# A nanobody against the helical surface of FlgN

Target, the FlgN protein: MKEQLKDVMVKEYRALKELLESLDRQHELYLKNDIFQLEDIVKTIESNNRVIAELEVERRKITGANSMNEIVRAFEDEELENNYRNIKRLLQEIKVQKESNELLFRQGLVFTNRILNIFSPNKNLKTYNSLGRIGK

Starting nanobody: QVQLVESGGGLVQPGGSLRLSCAASRSIFSLYIIGWYRQAPGKERESVASHSRSGTTNYADSVKGRFTISRDNAKNTVYLQMNSLKPEDTAVYYCTTSEGPYGDLSWGQGTQVTVSS

Predicted complex (target, then binder):
């Protein structure tokens, strides 16, 4: 049981790290306004999330209804405790990067709406591509 | 925190069906994972079914093929369709959710299901 949990945690840590790398890349692509690579990175992030969700199912089968704090306290195992601490840190980094990417996306939408009002009497136009080329 | 309210439990004869419902205080689309646990008298809580935001479903072996978890985003409700019920399915059923990977479970109040002749 303890060894199975450690194995899943290592796999999930790696999957979470890959998600963070994809989110870092997404942030860079937003700053560069690279529309084509933004479409590709969305697919990569969706794949990252699916892998994590599958690993979470496996982890929950091992831990049952117990919280991770209860599990870590019960086993009194230094390696397990360190793995959990590292995962918590990584989850917080992911949360921060997601929030940063969301802010960039919202700022792009606001700027696009302002440009639409200046250049076009028809408000149904798609303007992200125009704004992106201008903002480069 | 997320509030979960279960309904649809009751008394049913062996071979019968019930549909449990779980209403959430926020959009079920935003929940990382939502599912069902049960606790029979004198036993530990066990996972019955789960549905992740990514679309992954999972079932306990004892209910596979008889129970189906589904969601209705328009009604903001998750369902557990329970067919071919057995006395062994008698338990309090809890709707549960987690906010993300490694997150603690949030629990509803539970709804009693009794399968007895």
């Amino acid at each position: 049981m303890k060894e199975q949990l450690k194995d899943v945690m290592v796999k999930e840590y790696r999957a979470l790290k890959e998600l963070l790398e994809s989110l870092d890349r997404q942030h860079e692509l937003y700053l560069k306004n690279d529309i084509f690579q933004l479409e590709d990175i969305v697919k990569t992030i969706e794949s990252n999330n699916r892998v994590i969700a599958e690993l979470e199912v496996e982890r929950r089968k091992i831990t049952g209804a117990n919280s991770m704090n209860e599990i870590v306290r019960a086993f009194e195992d230094e390696e397990l405790e360190n793995n959990y601490r590292n995962i918590k840190r990584l989850l917080q980094e992911i949360k921060v990067q997601k929030e940063s990417n969301e802010l960039l996306f919202r700022q792009g939408l606001v700027f696009t709406n302002r440009i639409l009002n200046i250049f076009s009497p028809n408000k149904n136009l798609k303007t992200y591509n125009s704004l992106g080329r201008i903002g480069k | 925190q997320v509030q979960l309210v279960e309904s649809g439990g009751g008394l049913v004869q062996p071979g019968g069906s019930l549909r449990l419902s779980c209403a959430a205080s926020r959009s079920i689309f935003s929940l990382y994972i939502i599912g069902w646990y049960r606790q029979a008298p004198g036993k530990e809580r066990e996972s019955v079914a789960s549905h992740s935001r990514s679309g992954t479903t999972n079932y306990a072996d004892s209910v596979k093929g008889r129970f189906t978890i589904s969601r209705d985003n328009a009604k903001n409700t998750v369902y557990l369709q329970m067919n071919s019920l057995k006395p062994e399915d008698t338990a309090v059923y809890y709707c549960t959710t987690s906010e993300g990977p490694y997150g603690d479970l949030s629990w509803g109040q539970g709804t009693q299901v009794t399968v007895s002749s």

The site lay mostly on FlgN's helices. In the nanobody's third binding loop, CDR3, Tyr102 sat among target Met9, Glu12, Arg59, Met68, Tyr84 and Ile87. Asn58 of CDR2 rested on target Val57, while framework residues Tyr37 and Trp107 met Ala65 in a target loop.

Residues are numbered sequentially along each chain, not by an antibody scheme. All structures and changes in binding came from computation, not measurement.

## CDR3 and its surroundings

Round 1 combined Tyr102→Trp and Leu105→Phe, and ranked far below the starting design. Tyr102 had hydrogen-bonded to target Glu12, and Leu105 had lain against target Arg60. The variant could not be placed reliably. Tryptophan is larger than tyrosine and lacks its hydroxyl, so it may have fitted poorly.

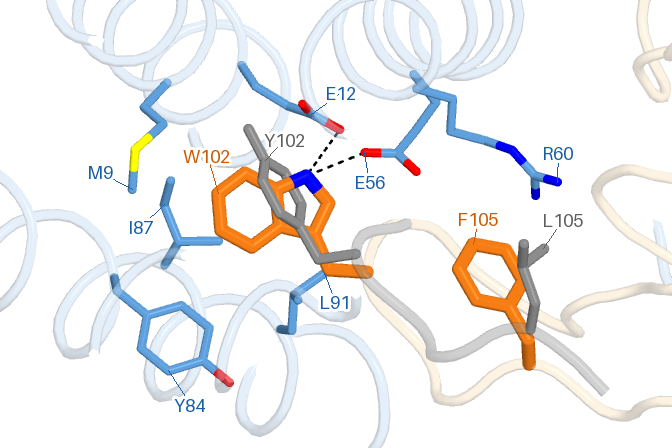
Tyr102→Trp and Leu105→Phe near target Glu12, Arg60 and Tyr84, with old side chains gray, new ones orange and target residues blue. The close-ups each come from a single predicted structure, whose polar contacts are dashed; the description keeps to bonds found in a majority of the models.

In round 2, Asn58→Phe, Pro101→Gly and Tyr102→Ile came out far behind, again with an uncertain binding geometry. Pro101 had touched target Ile52, Glu56 and Leu91. Glycine may have loosened the loop, while isoleucine offered neither tyrosine's ring nor its hydroxyl.

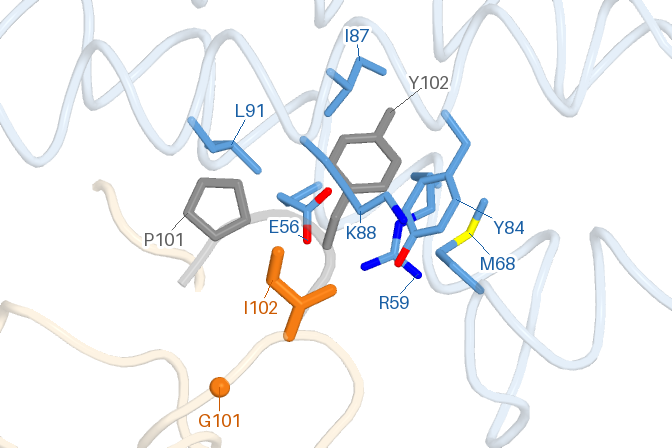
Tyr102→Ile and Pro101→Gly, overlaid on the earlier pose, near target Glu56, Tyr84 and Leu91.

Round 3 tried Tyr32→Arg in CDR1 with Pro101→Asn and Gly103→Asn, and ranked much lower. Tyr32 had grazed target Ile52, Ala53 and Glu56, and Gly103's backbone had hydrogen-bonded to target Arg60. No dependable pose emerged, though polar asparagine plausibly suited proline's largely hydrophobic seat badly.

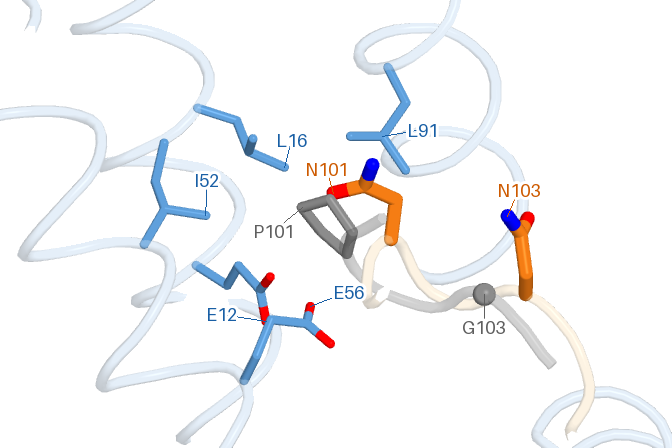
Pro101→Asn and Gly103→Asn near target Ile52, Glu56 and Leu91.

Tyr102→Trp returned with Leu105→Ile in round 4 and fell far behind. Once more, the nanobody found no well-defined position. Two such results cast suspicion on the shared tryptophan, although both variants also replaced the leucine lying against target Arg60.

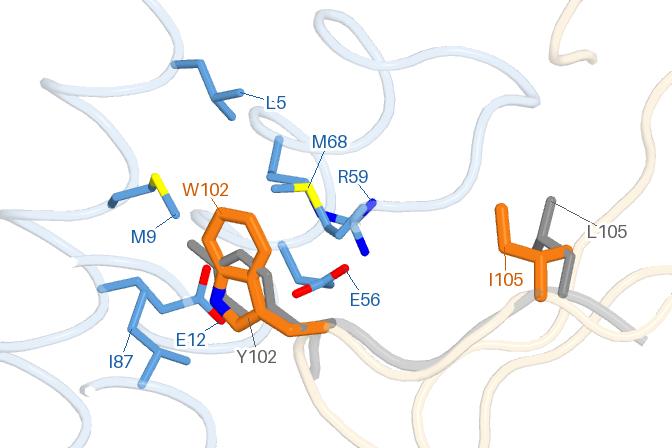
Tyr102→Trp and Leu105→Ile near target Met9, Glu12 and Met68.

## The loops along FlgN's Asn49–Lys61 helix

Round 5 introduced Ile34→Val, Ser54→Gly and Gly103→Ser, and came out ahead in the prediction, becoming the working design. Position 34 still made no lasting contact, and Ser103 kept the backbone bond to target Arg60. Gly54 brushed target Glu54 as well as Arg50 and Ala53.

Elsewhere, Asn58 left target Val57, while Tyr32 gained a hydrogen bond to target Asn49 and packing against Ile52 and Ala53. The loops may have settled better along the helix, but no single substitution could be credited.

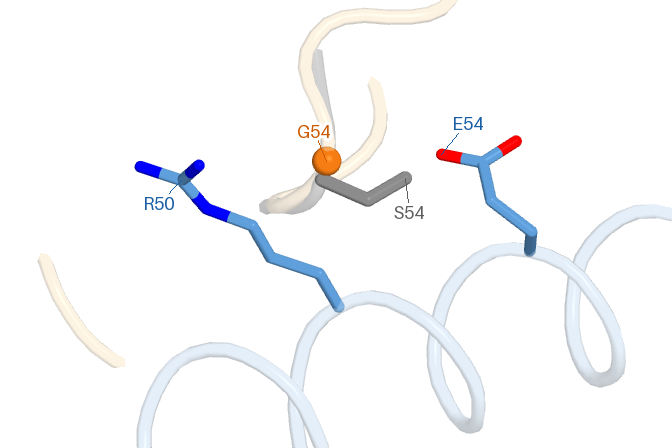
Ser54→Gly near target Arg50 and Glu54, with the old binder overlaid on the new pose.

Round 6, Ser52→Thr with Thr56→Val in CDR2, ranked lower than the working design. Both original residues had hydrogen-bonded to target Glu54. Their replacements only packed, Thr52 against target Ala53 and Val56 against Glu54. Tyr32 also lost its hydrogen bond, and new contacts elsewhere apparently did not compensate.

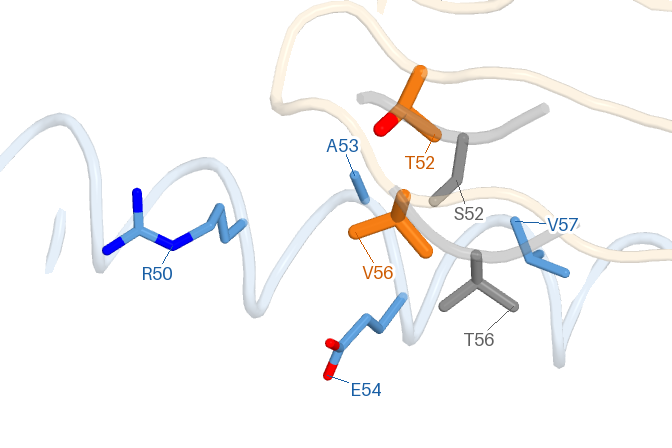
Ser52→Thr and Thr56→Val beside target Ala53, Glu54 and Val57.

With Tyr32→Trp and Thr56→Met, round 7 dropped far behind. Trp32 kept none of tyrosine's hold on target Asn49, Ile52 and Ala53. Met56 lay against target Glu54, but both CDR2 hydrogen bonds to that carboxylate disappeared, suggesting that bulk was a poor exchange for polar pairing.

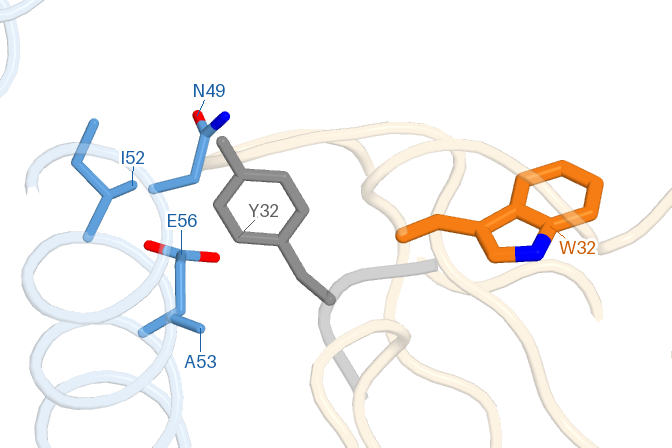
Tyr32→Trp beside target Asn49, Ile52 and Ala53.

Round 8 brought Tyr32→His, Gly55→Leu and Thr56→Ser, and ranked far lower. Leu55 reached target Arg50, but His32 and Ser56 made no stable contact, and Ser52 lost its bond to target Glu54. Keeping a hydroxyl at position 56 did not preserve its hydrogen bond.

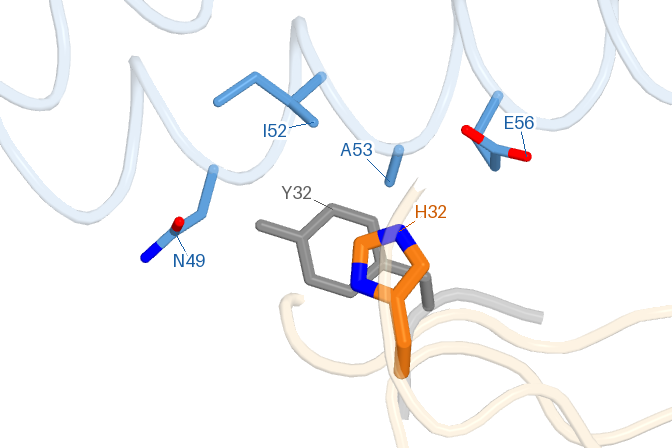
Tyr32→His beside target Asn49, Ile52 and Ala53.

Ile33→Leu, Gly100→Ala and Pro101→Ile put round 9 far behind. Ile33 had covered target Glu56 and Val57, whereas Leu33 met Arg60. Ala100 lost a faint touch on target Glu56. Ile101 retained target Glu56 and Leu91 but lost Leu16 and Ile52, and Tyr32 lost its grip. Replacing both glycine and proline may have distorted the CDR3 turn.

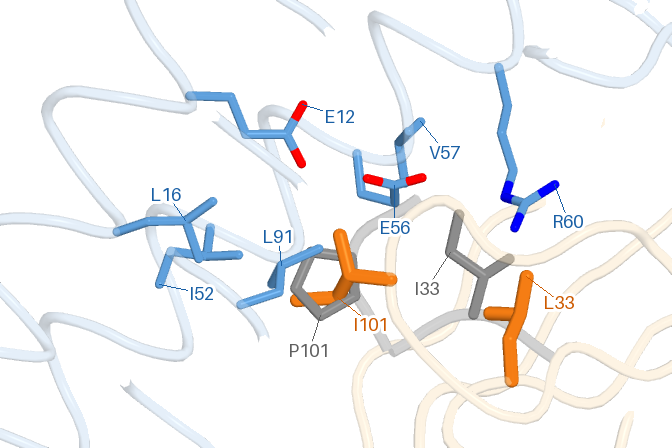
Pro101→Ile and Ile33→Leu near target Glu56, Val57, Arg60 and Leu91.

Round 10 joined Leu31→Phe to Ser52→Thr and Thr56→Val, and ranked higher; all three were carried forward. This time Thr52 both packed against target Glu54 and hydrogen-bonded to it, with Val56 packing alongside. Nanobody Arg53 gained a salt bridge to target Glu46, although Asn58 lost a hydrogen bond to target Lys61.

Only Phe31 distinguished this variant from round 6, so it made the difference in this background. It had no steady target contact, and its effect was presumably indirect, perhaps through loop shape.

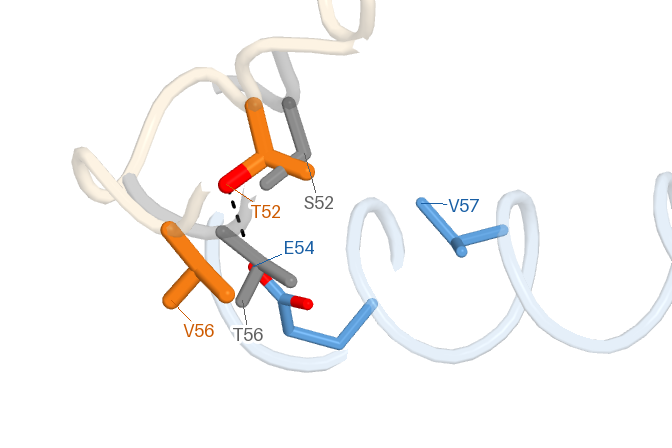
Ser52→Thr and Thr56→Val beside target Glu54 and Val57.

In round 11, Arg53→His and Pro101→Ile ranked far below the new working design. Histidine, shorter and mostly neutral, lost the bridge to target Glu46 and the contact with Asn49. Ile101 kept target Leu91 but exchanged Leu16 for Ile52. As in round 9, Tyr32 lost contacts, possibly displaced by the branched side chain.

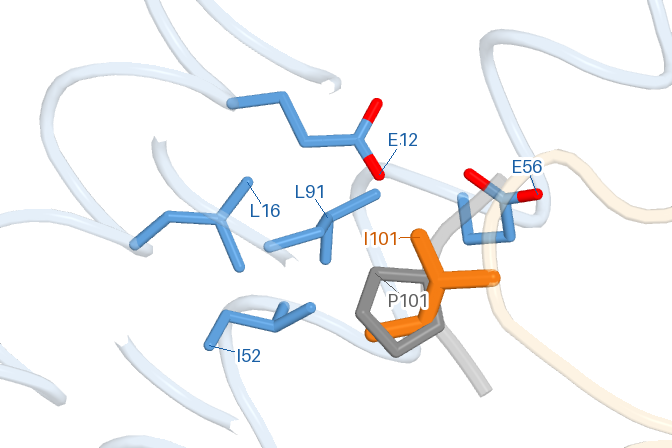
Pro101→Ile near target Leu16, Ile52 and Leu91.

Round 12 paired Ile33→Ala with Asn58→Glu, came out ahead and became the working design. Asn58 had only skimmed target Val57 and Lys61; the longer, negatively charged glutamate packed against both and formed a salt bridge with the lysine. Ala33 gave up target Glu56 and Val57, and Tyr32 lost its hold on target Asn49 and Ile52.

Meanwhile, Thr52 and Val56 gained contact with target Ala53, and Gly55's backbone hydrogen-bonded to target Arg50. A closer CDR2 fit seemingly outweighed the CDR1 losses, though neither substitution was tested alone.

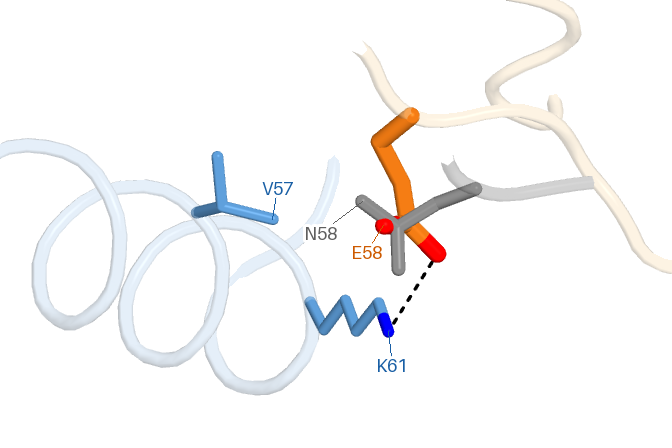
Asn58→Glu beside target Val57 and Lys61.

## Around the CDR2 and CDR3 turns

Gly55→Glu, Gly100→His and Tyr102→Leu ranked lower in round 13. Glu55 preserved the backbone bond to target Arg50, and His100 merely brushed target Leu91. Leu102 kept most of tyrosine's packing and its backbone bond to target Glu56. However, it lost target Tyr84 and the hydrogen bond to Glu12, a plausible cost of its shorter, nonpolar side chain.

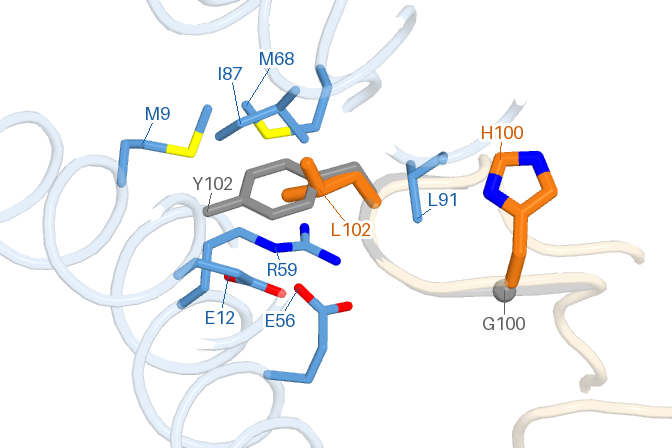
Tyr102→Leu and Gly100→His near target Glu12, Met68, Ile87 and Leu91.

Round 14 made Arg53→Ser, Gly54→Ser and Val56→Ser, and came out far behind. Position 53 lost its light contacts, while position 54 changed little. Ser56 abandoned valine's packing on target Ala53 and Glu54. Gly55's bond to target Arg50 and Glu58's packing on target Lys61 also went, suggesting that CDR2 had loosened.

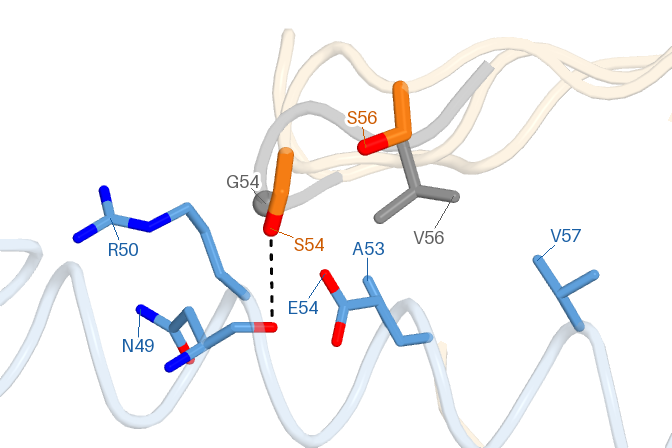
Gly54→Ser and Val56→Ser beside target Arg50, Ala53 and Glu54.

In round 15, Tyr32→Val, Gly54→Ala and Ser103→Glu ranked much lower. Val32 lost tyrosine's glancing contacts. Ala54 met target Asn49 and took over Gly55's backbone bond to target Arg50, while Glu103 kept the one to target Arg60. These modest changes did not explain so large a fall.

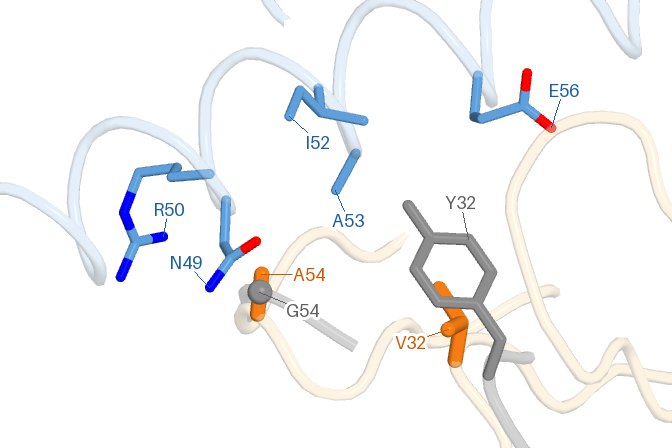
Gly54→Ala and Tyr32→Val near target Asn49, Arg50 and Ile52.

## The interface as a whole

The best design came from round 12 and ranked far above the start in predicted binding, with a confidently modelled interface. It carried Leu31→Phe, Ile33→Ala, Ile34→Val, Ser52→Thr, Ser54→Gly, Thr56→Val, Asn58→Glu and Gly103→Ser.

Final nanobody: QVQLVESGGGLVQPGGSLRLSCAASRSIFSFYAVGWYRQAPGKERESVASHTRGGVTEYADSVKGRFTISRDNAKNTVYLQMNSLKPEDTAVYYCTTSEGPYSDLSWGQGTQVTVSS

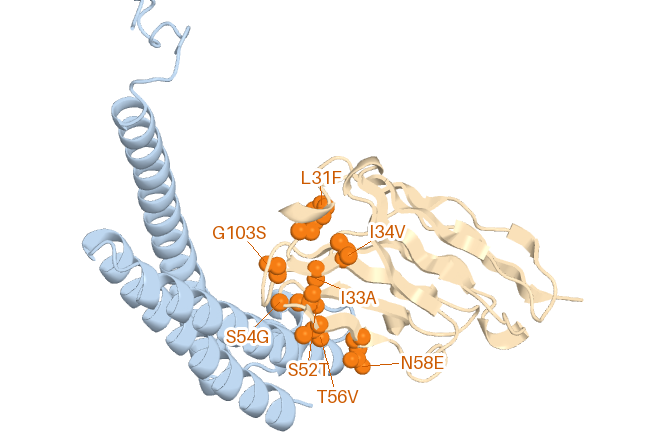
The final complex, with FlgN pale blue, the nanobody pale orange and side chains differing from the start as orange spheres.

In CDR3, the predictions favored tyrosine at 102, with its ring among hydrophobic residues and its hydroxyl available to target Glu12. Beside it, they favored proline at 101 against target Leu91 and a small residue at 103 whose backbone bonded to target Arg60. Asp104, Leu105 and Trp107 extended the contact to target Ser67, Arg60 and Ala65, respectively.

In CDR2, they favored an acidic residue at 58 facing target Lys61, and glycines at 54 and 55 near target Arg50. Compact, branched residues at 52 and 56 suited the surface around target Ala53 and Glu54, but came out ahead only with Phe31.

Designs that replaced Tyr32, Pro101 or Tyr102, shortened Arg53 or put serine at 56 consistently fell behind. Those substitutions always came with others, so the predictions argued for avoiding them without establishing the cost of each.